# Tuning a minibinder against a tetratricopeptide repeat protein

The binder covers a surface made mostly of helices and the short loops beside them, where nonpolar side chains lie among charged ones. This surface belongs to a tetratricopeptide repeat protein from Actinomycetes, and the sequence used may be just one of its domains.

Target sequence: MAIHTAADEYRLAKFHFESKAYSDAARMLEGVLTEEPANLAVRLLLARSYYHSAQLSRAEAELRRILDAAPAEDYARLMLGRTLERQGRPEEARPHLRLTAAMTGEDI

Starting minibinder, 83 residues: PKFSFRQKIEILLAAYEENRREMAAFIAAGQAPKDPAKLNAYEIEERIAILLLPVYTTRLIAFIAAGGSGDDVEEEEEEAEEI

Co-folded model of the target and the binder:
Amino acid sequence: MAIHTAADEYRLAKFHFESKAYSDAARMLEGVLTEEPANLAVRLLLARSYYHSAQLSRAEAELRRILDAAPAEDYARLMLGRTLERQGRPEEARPHLRLTAAMTGEDI
Amino acid sequence: PKFSFRQKIEILLAAYEENRREMAAFIAAGQAPKDPAKLNAYEIEERIAILLLPVYTTRLIAFIAAGGSGDDVEEEEEEAEEI
């Protein structure tokens, strides 16, 4: 019985994310990562879900895992900087935000 | 604005050099013992810039090998700017 494949679960998680049900999206994406632990797109959406549901330490952990595997993922680095800022750690955020701005040409 | 592969490398090198100048001035002004967290931030930024340079260089080489030009902008899927 093919009730929930990883792809089906990811699609439903995206629906929850787009509906701003971020805690629900996060729970589903954790399940998807059990099946696809190396899928960075899934991990990024999980980090975004944690960020928007104020689970900032969990967001930070996932973003660091993304950057360990893909150091030049500019969006993940921007999010890491933003996550650290929300945690009240501006000096730790600074290197990530400065390099992201330099690489994208966007202000912080 | 989007940057070409070559421009991204130039920007990264400029950011690396600026960070090194700022760190050297910070140390020369005697600030490092007074604000070790900021010294650490300069050191982390330097390490990240060093890490990124070969990644961007490898991307440029791969893109040229596939028939591109270092002056081309990589086509990217448009993403939401929301975090």
């Amino acid at each position: 019985m093919a009730i929930h494949t990883a792809a089906d679960e990811y699609r439903l998680a995206k629906f929850h994310f787009e509906s701003k049900a971020y805690s629900d999206a996060a729970r589903m994406l954790e399940g998807v990562l059990t099946e696809e632990p190396a899928n960075l797109a899934v991990r990024l959406l999980l980090a975004r879900s944690y960020y928007h549901s104020a689970q900032l330490s969990r967001a930070e952990a996932e973003l660091r895992r993304i950057l360990d595997a893909a150091p030049a993922e500019d969006y993940a680095r921007l999010m890491l900087g933003r996550t650290l800022e929300r945690q009240g750690r501006p000096e730790e955020a600074r290197p990530h935000l400065r390099l992201t701005a330099a690489m994208t040409g966007e202000d912080i | 604005p989007k940057f070409s592969f070559r421009q991204k490398i130039e920007i990264l090198l400029a950011a690396y050099e600026e960070n090194r100048r700022e760190m050297a001035a910070f140390i020369a002004a005697g600030q490092a013992p007074k604000d070790p967290a900021k010294l650490n931030a300069y050191e982390i930024e330097e390490r990240i810039a060093i890490l990124l340079l070969p990644v961007y260089t490898t991307r440029l080489i791969a893109f040229i090998a596939a028939g591109g030009s270092g002056d081309d902008v990589e086509e990217e899927e448009e993403e939401a700017e929301e975090i």

All structures and binding effects here are computed, and only experiments could confirm them. Each design makes one mutation in the binder and is compared with the baseline, the best design up to that point.

## E22Y

E22, in the binder's first helix, forms a salt bridge with target R98. Can a tyrosine take its place?

The design ranks far worse, and no reliable bound structure emerges. Tyrosine is bulky and neutral, so the likely problem is the loss of a negative partner for the arginine.

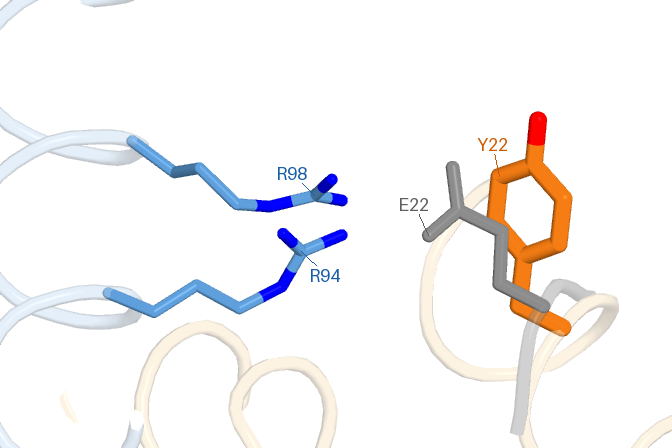
E22Y, overlaid on the earlier pose near target R94 and R98, with the old side chain in gray, the new one in orange and target residues in blue. These views use one predicted model apiece and draw its polar contacts as dashes; a bond that most other predictions lack is treated as absent in the text.

## E45A

In the binder's second helix, E45 lies against target P95, R98 and L99 and forms a salt bridge with R98. What happens when it shrinks to alanine?

The mutation is predicted to be severely damaging. The binder's placement becomes uncertain, probably because a methyl group can supply neither the charge nor the reach of glutamate. The two losses cannot be separated here.

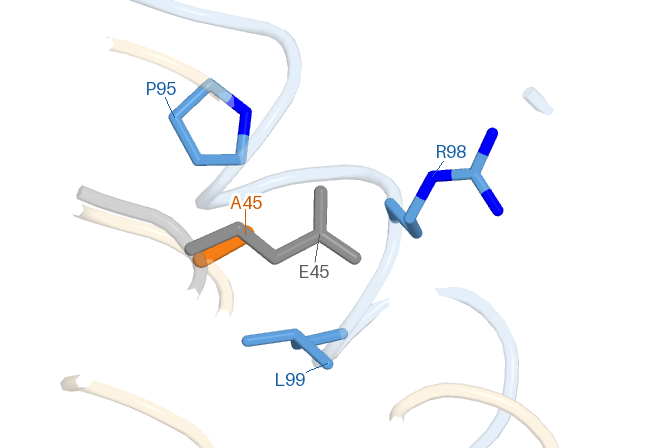
E45A beside target P95, R98 and L99.

## L52F

Farther along the second helix, L52 rests on the target loop residues P71 and A72. How does a larger hydrophobic side chain fare?

Phenylalanine comes out far behind in the prediction. With no dependable pose to inspect, the cause is a guess, but a rigid ring may not fit where leucine does.

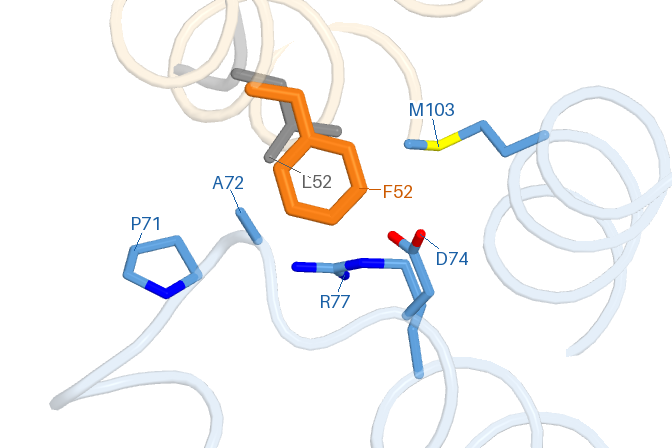
L52F with target P71, A72, D74, R77 and M103.

## I48T

I48, also in the second helix, touches target L99. Will threonine, similarly branched but smaller and polar, do the same job?

The modelled interaction gets much weaker. T48 still reaches L99, but binder L51 loses contact with target P71. The site seems to need isoleucine's nonpolar bulk, which may also help seat the rest of the helix.

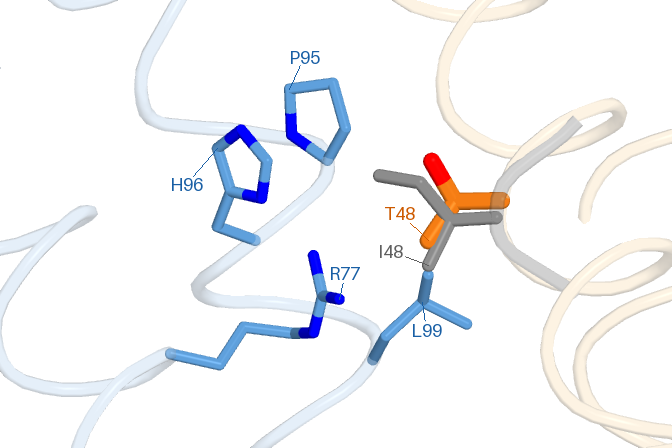
I48T among target R77, P95, H96 and L99.

## A41S

A41 sits in the second helix, against target P95. What does adding a hydroxyl group do?

Serine is predicted to improve binding, and A41S enters the baseline. S41 keeps the P95 contact and forms hydrogen bonds with target R94 and the backbone of target E91. Binder E22 also gains a salt bridge with R94. Serine appears small enough to fit while reaching polar partners that alanine cannot use.

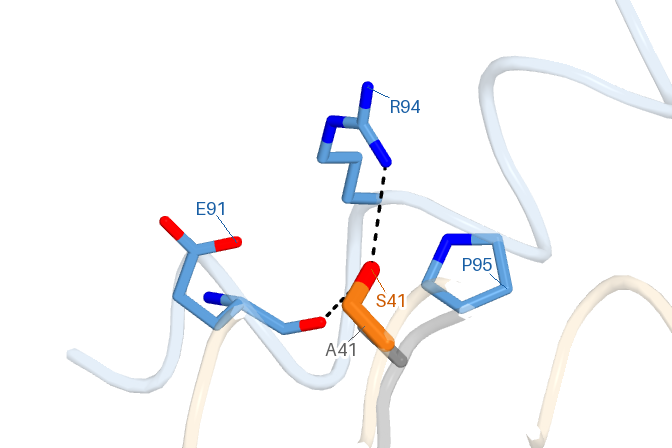
A41S next to target E91, R94 and P95.

## A80E

A80, in the loop at the binder's C-terminus, only grazes target R48. Does a glutamate here make a difference?

This design ranks better, so the baseline now carries A41S + A80E. E80 has no lasting contact with the target, although P1, at the binder's other end, now touches target G105. The contacts around position 80 do not explain the gain.

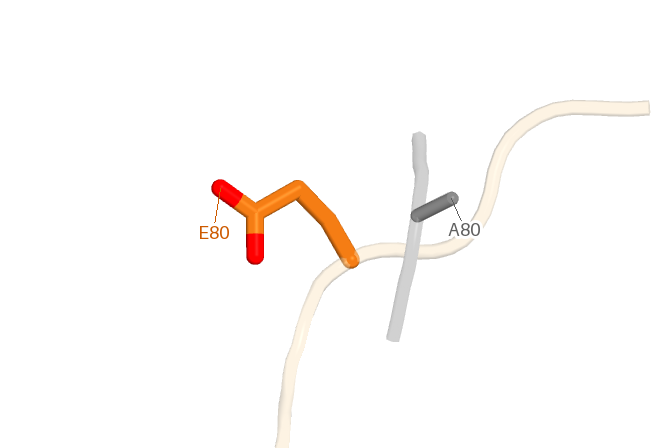
A80E, with the old binder overlaid on the new pose and no target residue near enough to draw.

## S41G

In the baseline, S41 forms a hydrogen bond with target R94 and lies against P95. What if glycine removes the side chain?

Predicted binding is sharply impaired, and the complex cannot be modelled with confidence. Alanine also lacked a hydroxyl yet gave a defined interface, so the hydrogen bond is unlikely to be the whole story. Glycine probably also gives up packing against P95 and loosens the helix.

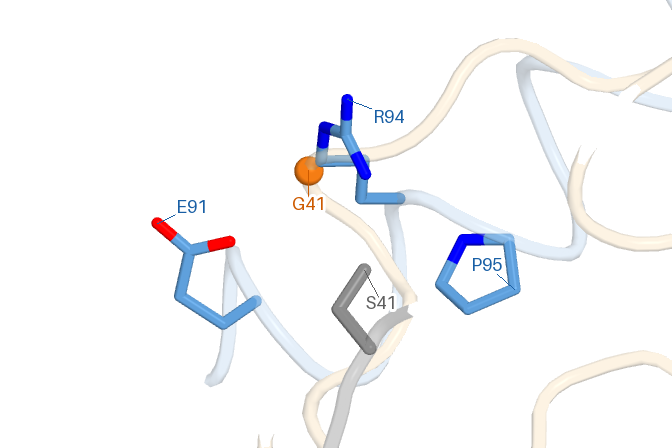
S41G, overlaid on the earlier pose near target E91, R94 and P95.

## E82K

E82, in the binder's tail, makes a backbone hydrogen bond to target Y75. Does reversing its charge matter?

Lysine comes out behind in the prediction. K82 only brushes target R48 and Y75, and the hydrogen bond is gone. Binder Y56 gains a hydrogen bond to target D74, while binder P1 leaves target G105. A positive charge near R48 may disturb how the tail lies.

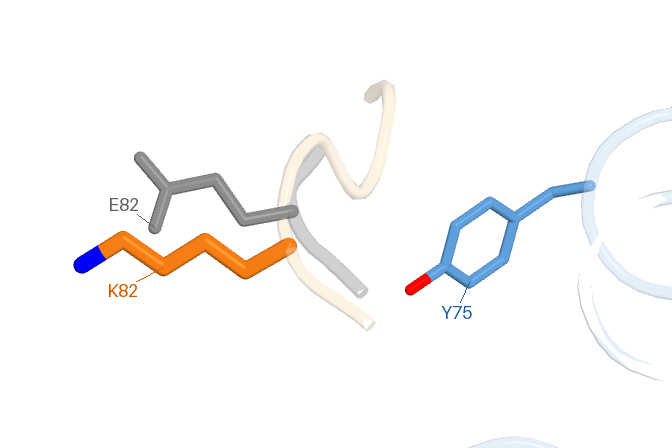
E82K near target Y75.

## E81Q

The neighboring E81 has no persistent contact with the target. What follows from swapping it for neutral glutamine?

The design ranks worse. Q81 does make a backbone hydrogen bond to target Y75, and binder I11 and Y42 gain contacts with target M103 and R94, respectively, while binder P1 loses target G105. These changes offer no clear explanation, and they show that added contacts need not mean a better design.

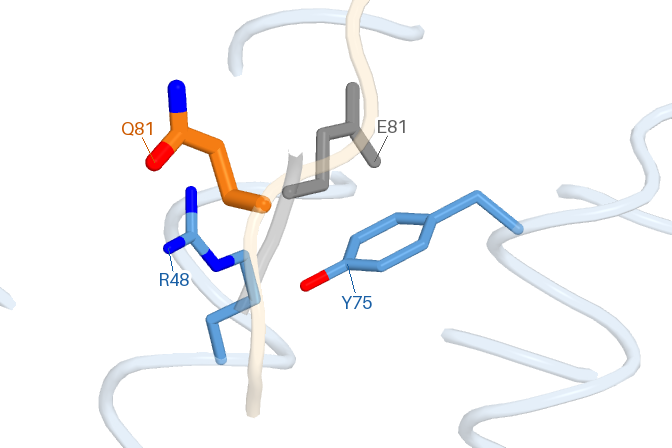
E81Q with target R48 and Y75.

## I83V

The binder ends in I83, which nestles against target Y51, L78 and M79 and makes a backbone hydrogen bond to H52. Can valine, one carbon smaller, stand in?

The modelled interaction gets weaker. V83 gives up those contacts and merely skims target I108, and the bond from binder E82 to target Y75 disappears. Binder P1 and F3 both lose target G105, though binder I11 gains target M103. Valine may be too small to anchor the tail in this hydrophobic patch.

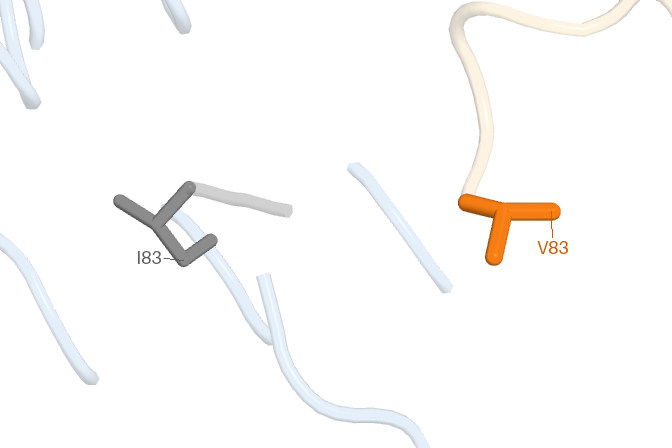
I83V, with the old binder overlaid on the new pose and no target residue within drawing range.

## E22R

Binder E22 now forms salt bridges with both R94 and R98 of the target. How does arginine behave in this position?

It is predicted to be strongly damaging. R22 finds no stable contact. Binder I11 picks up target M103, binder I48 picks up target P95 and H96, and binder D35 moves away from the like-charged target E91, but none of this compensates. Together with E22Y, the result suggests that position 22 needs a negative charge.

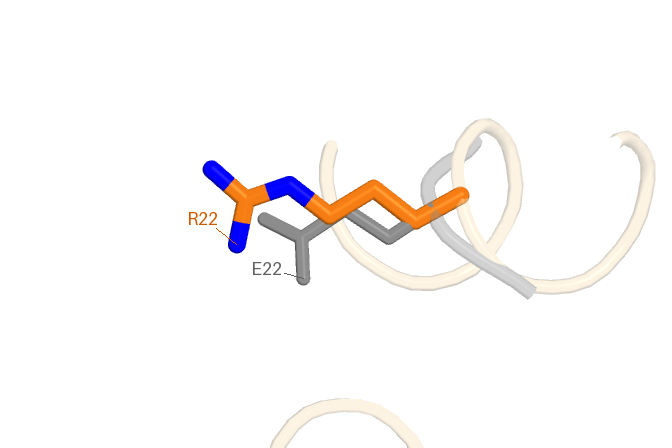
E22R, with the old binder overlaid on the new pose and no target residue close enough to show.

## K38R

K38, in the second helix, touches target E91 and sits close to the positive charge of target R94. What changes when arginine replaces lysine?

The modelled interaction gets stronger, and the baseline becomes K38R + A41S + A80E. R38 forms a salt bridge with E91 and lies against both E91 and R94. Its broad, flat guanidinium group probably pairs with the glutamate more readily than lysine's amine does, outweighing the like charge that remains nearby.

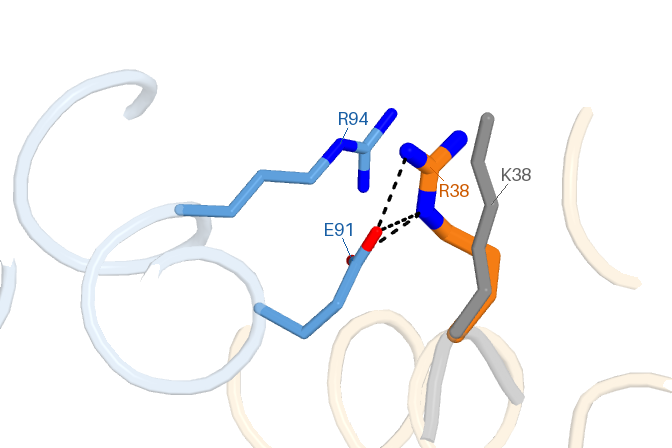
K38R beside target E91 and R94.

## E80L

Back in the tail, E80 still has no regular partner on the target. How does hydrophobic leucine compare?

It ranks about the same, and the baseline keeps E80. L80 touches target E106, and binder K8 gains a hydrogen bond to the backbone of target M103. Since leucine does about as well as glutamate, the earlier gain at this position probably does not depend on negative charge.

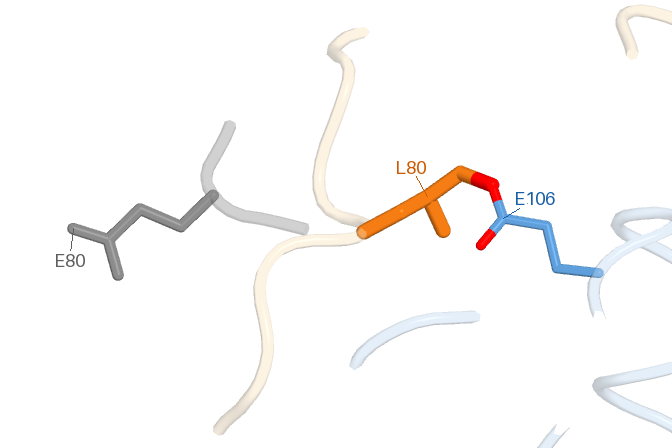
E80L near target E106, with the old binder overlaid on the new pose.

## L51E

L51, in the second helix, leans on target P71. What happens when this leucine becomes a charged glutamate?

The mutation is predicted to be tolerated, though without a gain it is not kept. E51 still touches P71, and binder E80 now meets target Y75. Glutamate's carbon chain may provide enough packing while its charged tip stays in water.

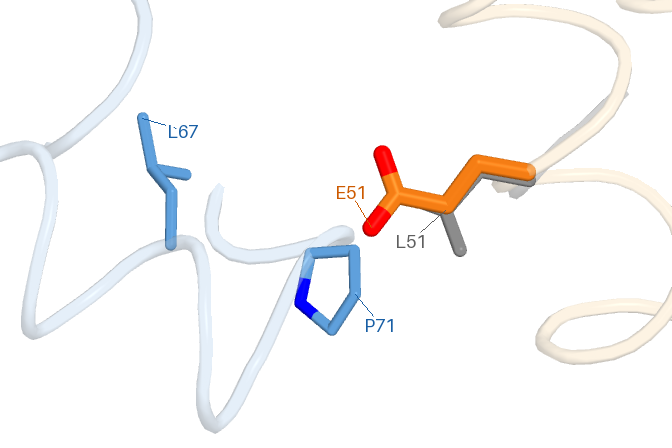
L51E with target L67 and P71.

## N40R

N40 belongs to the second helix but makes no sustained contact with the target. Does a long, positive arginine change that?

The prediction is essentially unchanged, and the baseline stays as it is. R40 finds no steady partner either, so this position probably points away from the interface.

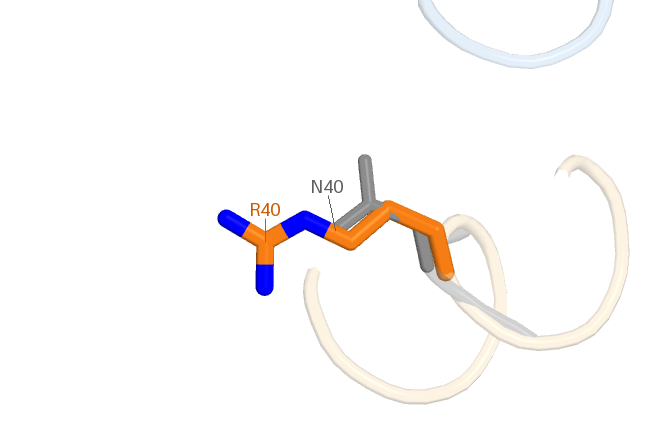
N40R, with no target residue near enough to draw.

## I44E

One helical turn from S41, binder I44 also lies against target P95. What does glutamate do here?

The design comes out level with the baseline and is not adopted. E44 preserves the P95 contact. As at position 51, the site may be exposed enough to accept a charge while the side chain's carbons do the packing.

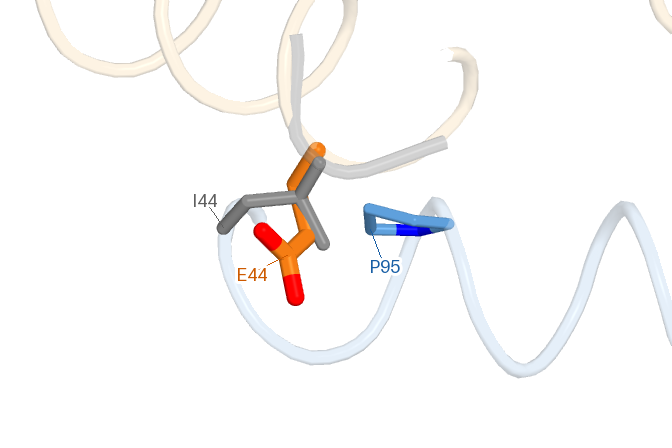
I44E against target P95.

## E82P

Binder E82 retains its backbone hydrogen bond to target Y75. How does proline, which restricts the backbone, affect the tail?

Proline is predicted to be tolerated with no clear advantage, so E82 stays. The P82 backbone forms hydrogen bonds with target R48 and Y75, and binder I83 gains contact with Y75. Set beside E82K, this suggests that keeping the backbone bond matters more than having an acidic side chain.

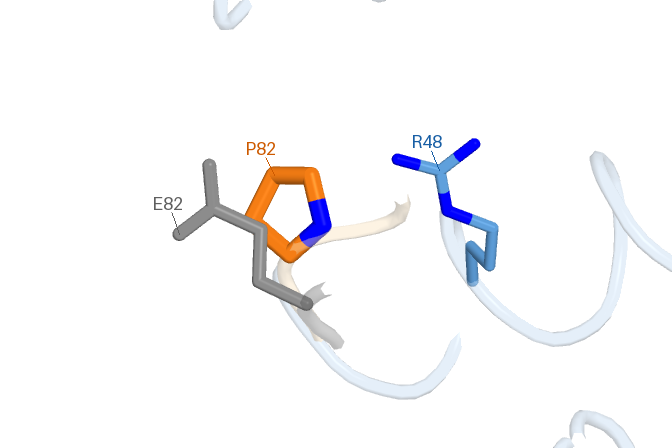
E82P near target R48.

## R59G

R59, in the second helix, makes only a glancing contact with target A72. What is the effect of replacing it with glycine?

The mutation is predicted to impair binding and is left out. G59 has no consistent target contact. Binder P1 and F3 lose target G105, and binder K8 loses target M103. These distant losses suggest an indirect effect, perhaps a more flexible helix that supports the binder's N-terminal region less well.

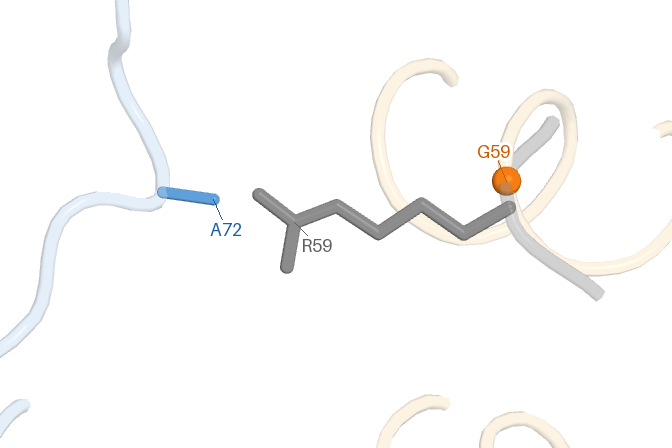
R59G beside target A72.

## The resulting design

The best design is K38R + A41S + A80E. It ranks far better than the starting binder, and its interface is predicted with confidence.

Final sequence: PKFSFRQKIEILLAAYEENRREMAAFIAAGQAPKDPARLNSYEIEERIAILLLPVYTTRLIAFIAAGGSGDDVEEEEEEEEEI

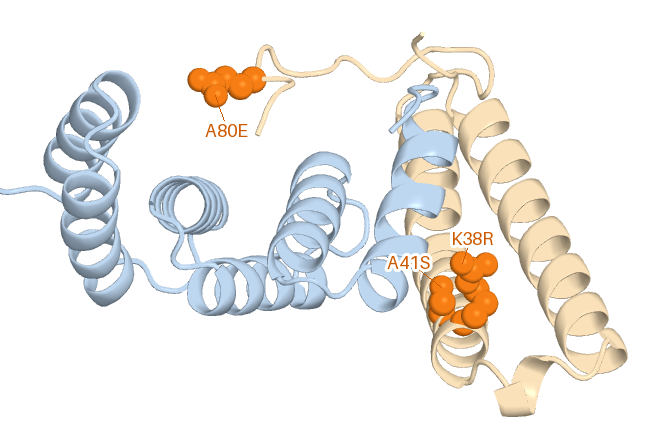
The final complex, with the target in pale blue, the binder in pale orange and the side chains that differ from the start as orange spheres.

## What this target wants from a binder

The predictions favor a binder that matches the charged face formed by target E91, R94 and R98. That means glutamates at binder positions 22 and 45 for the arginines, and arginine at 38 for E91. Position 41 does best with serine, which fits against target P95 and adds hydrogen bonds.

They also favor closely fitted hydrophobic side chains: binder I48 on target L99, binder L52 on target P71 and A72, and binder I83 on target Y51, L78 and M79. Binder F3, K8, I11, L12 and Y56 cover the region around target A102 and M103 in the model, but their side-chain preferences are untested.

Positions 40, 44 and 51 accept the charged residues tried, 80 takes glutamate or leucine, and 82 takes glutamate or proline. The predictions argue against removing the acids at 22, 45 or 81, shrinking 48 or 83, and placing phenylalanine at 52, lysine at 82, or glycine at the helical positions 41 and 59.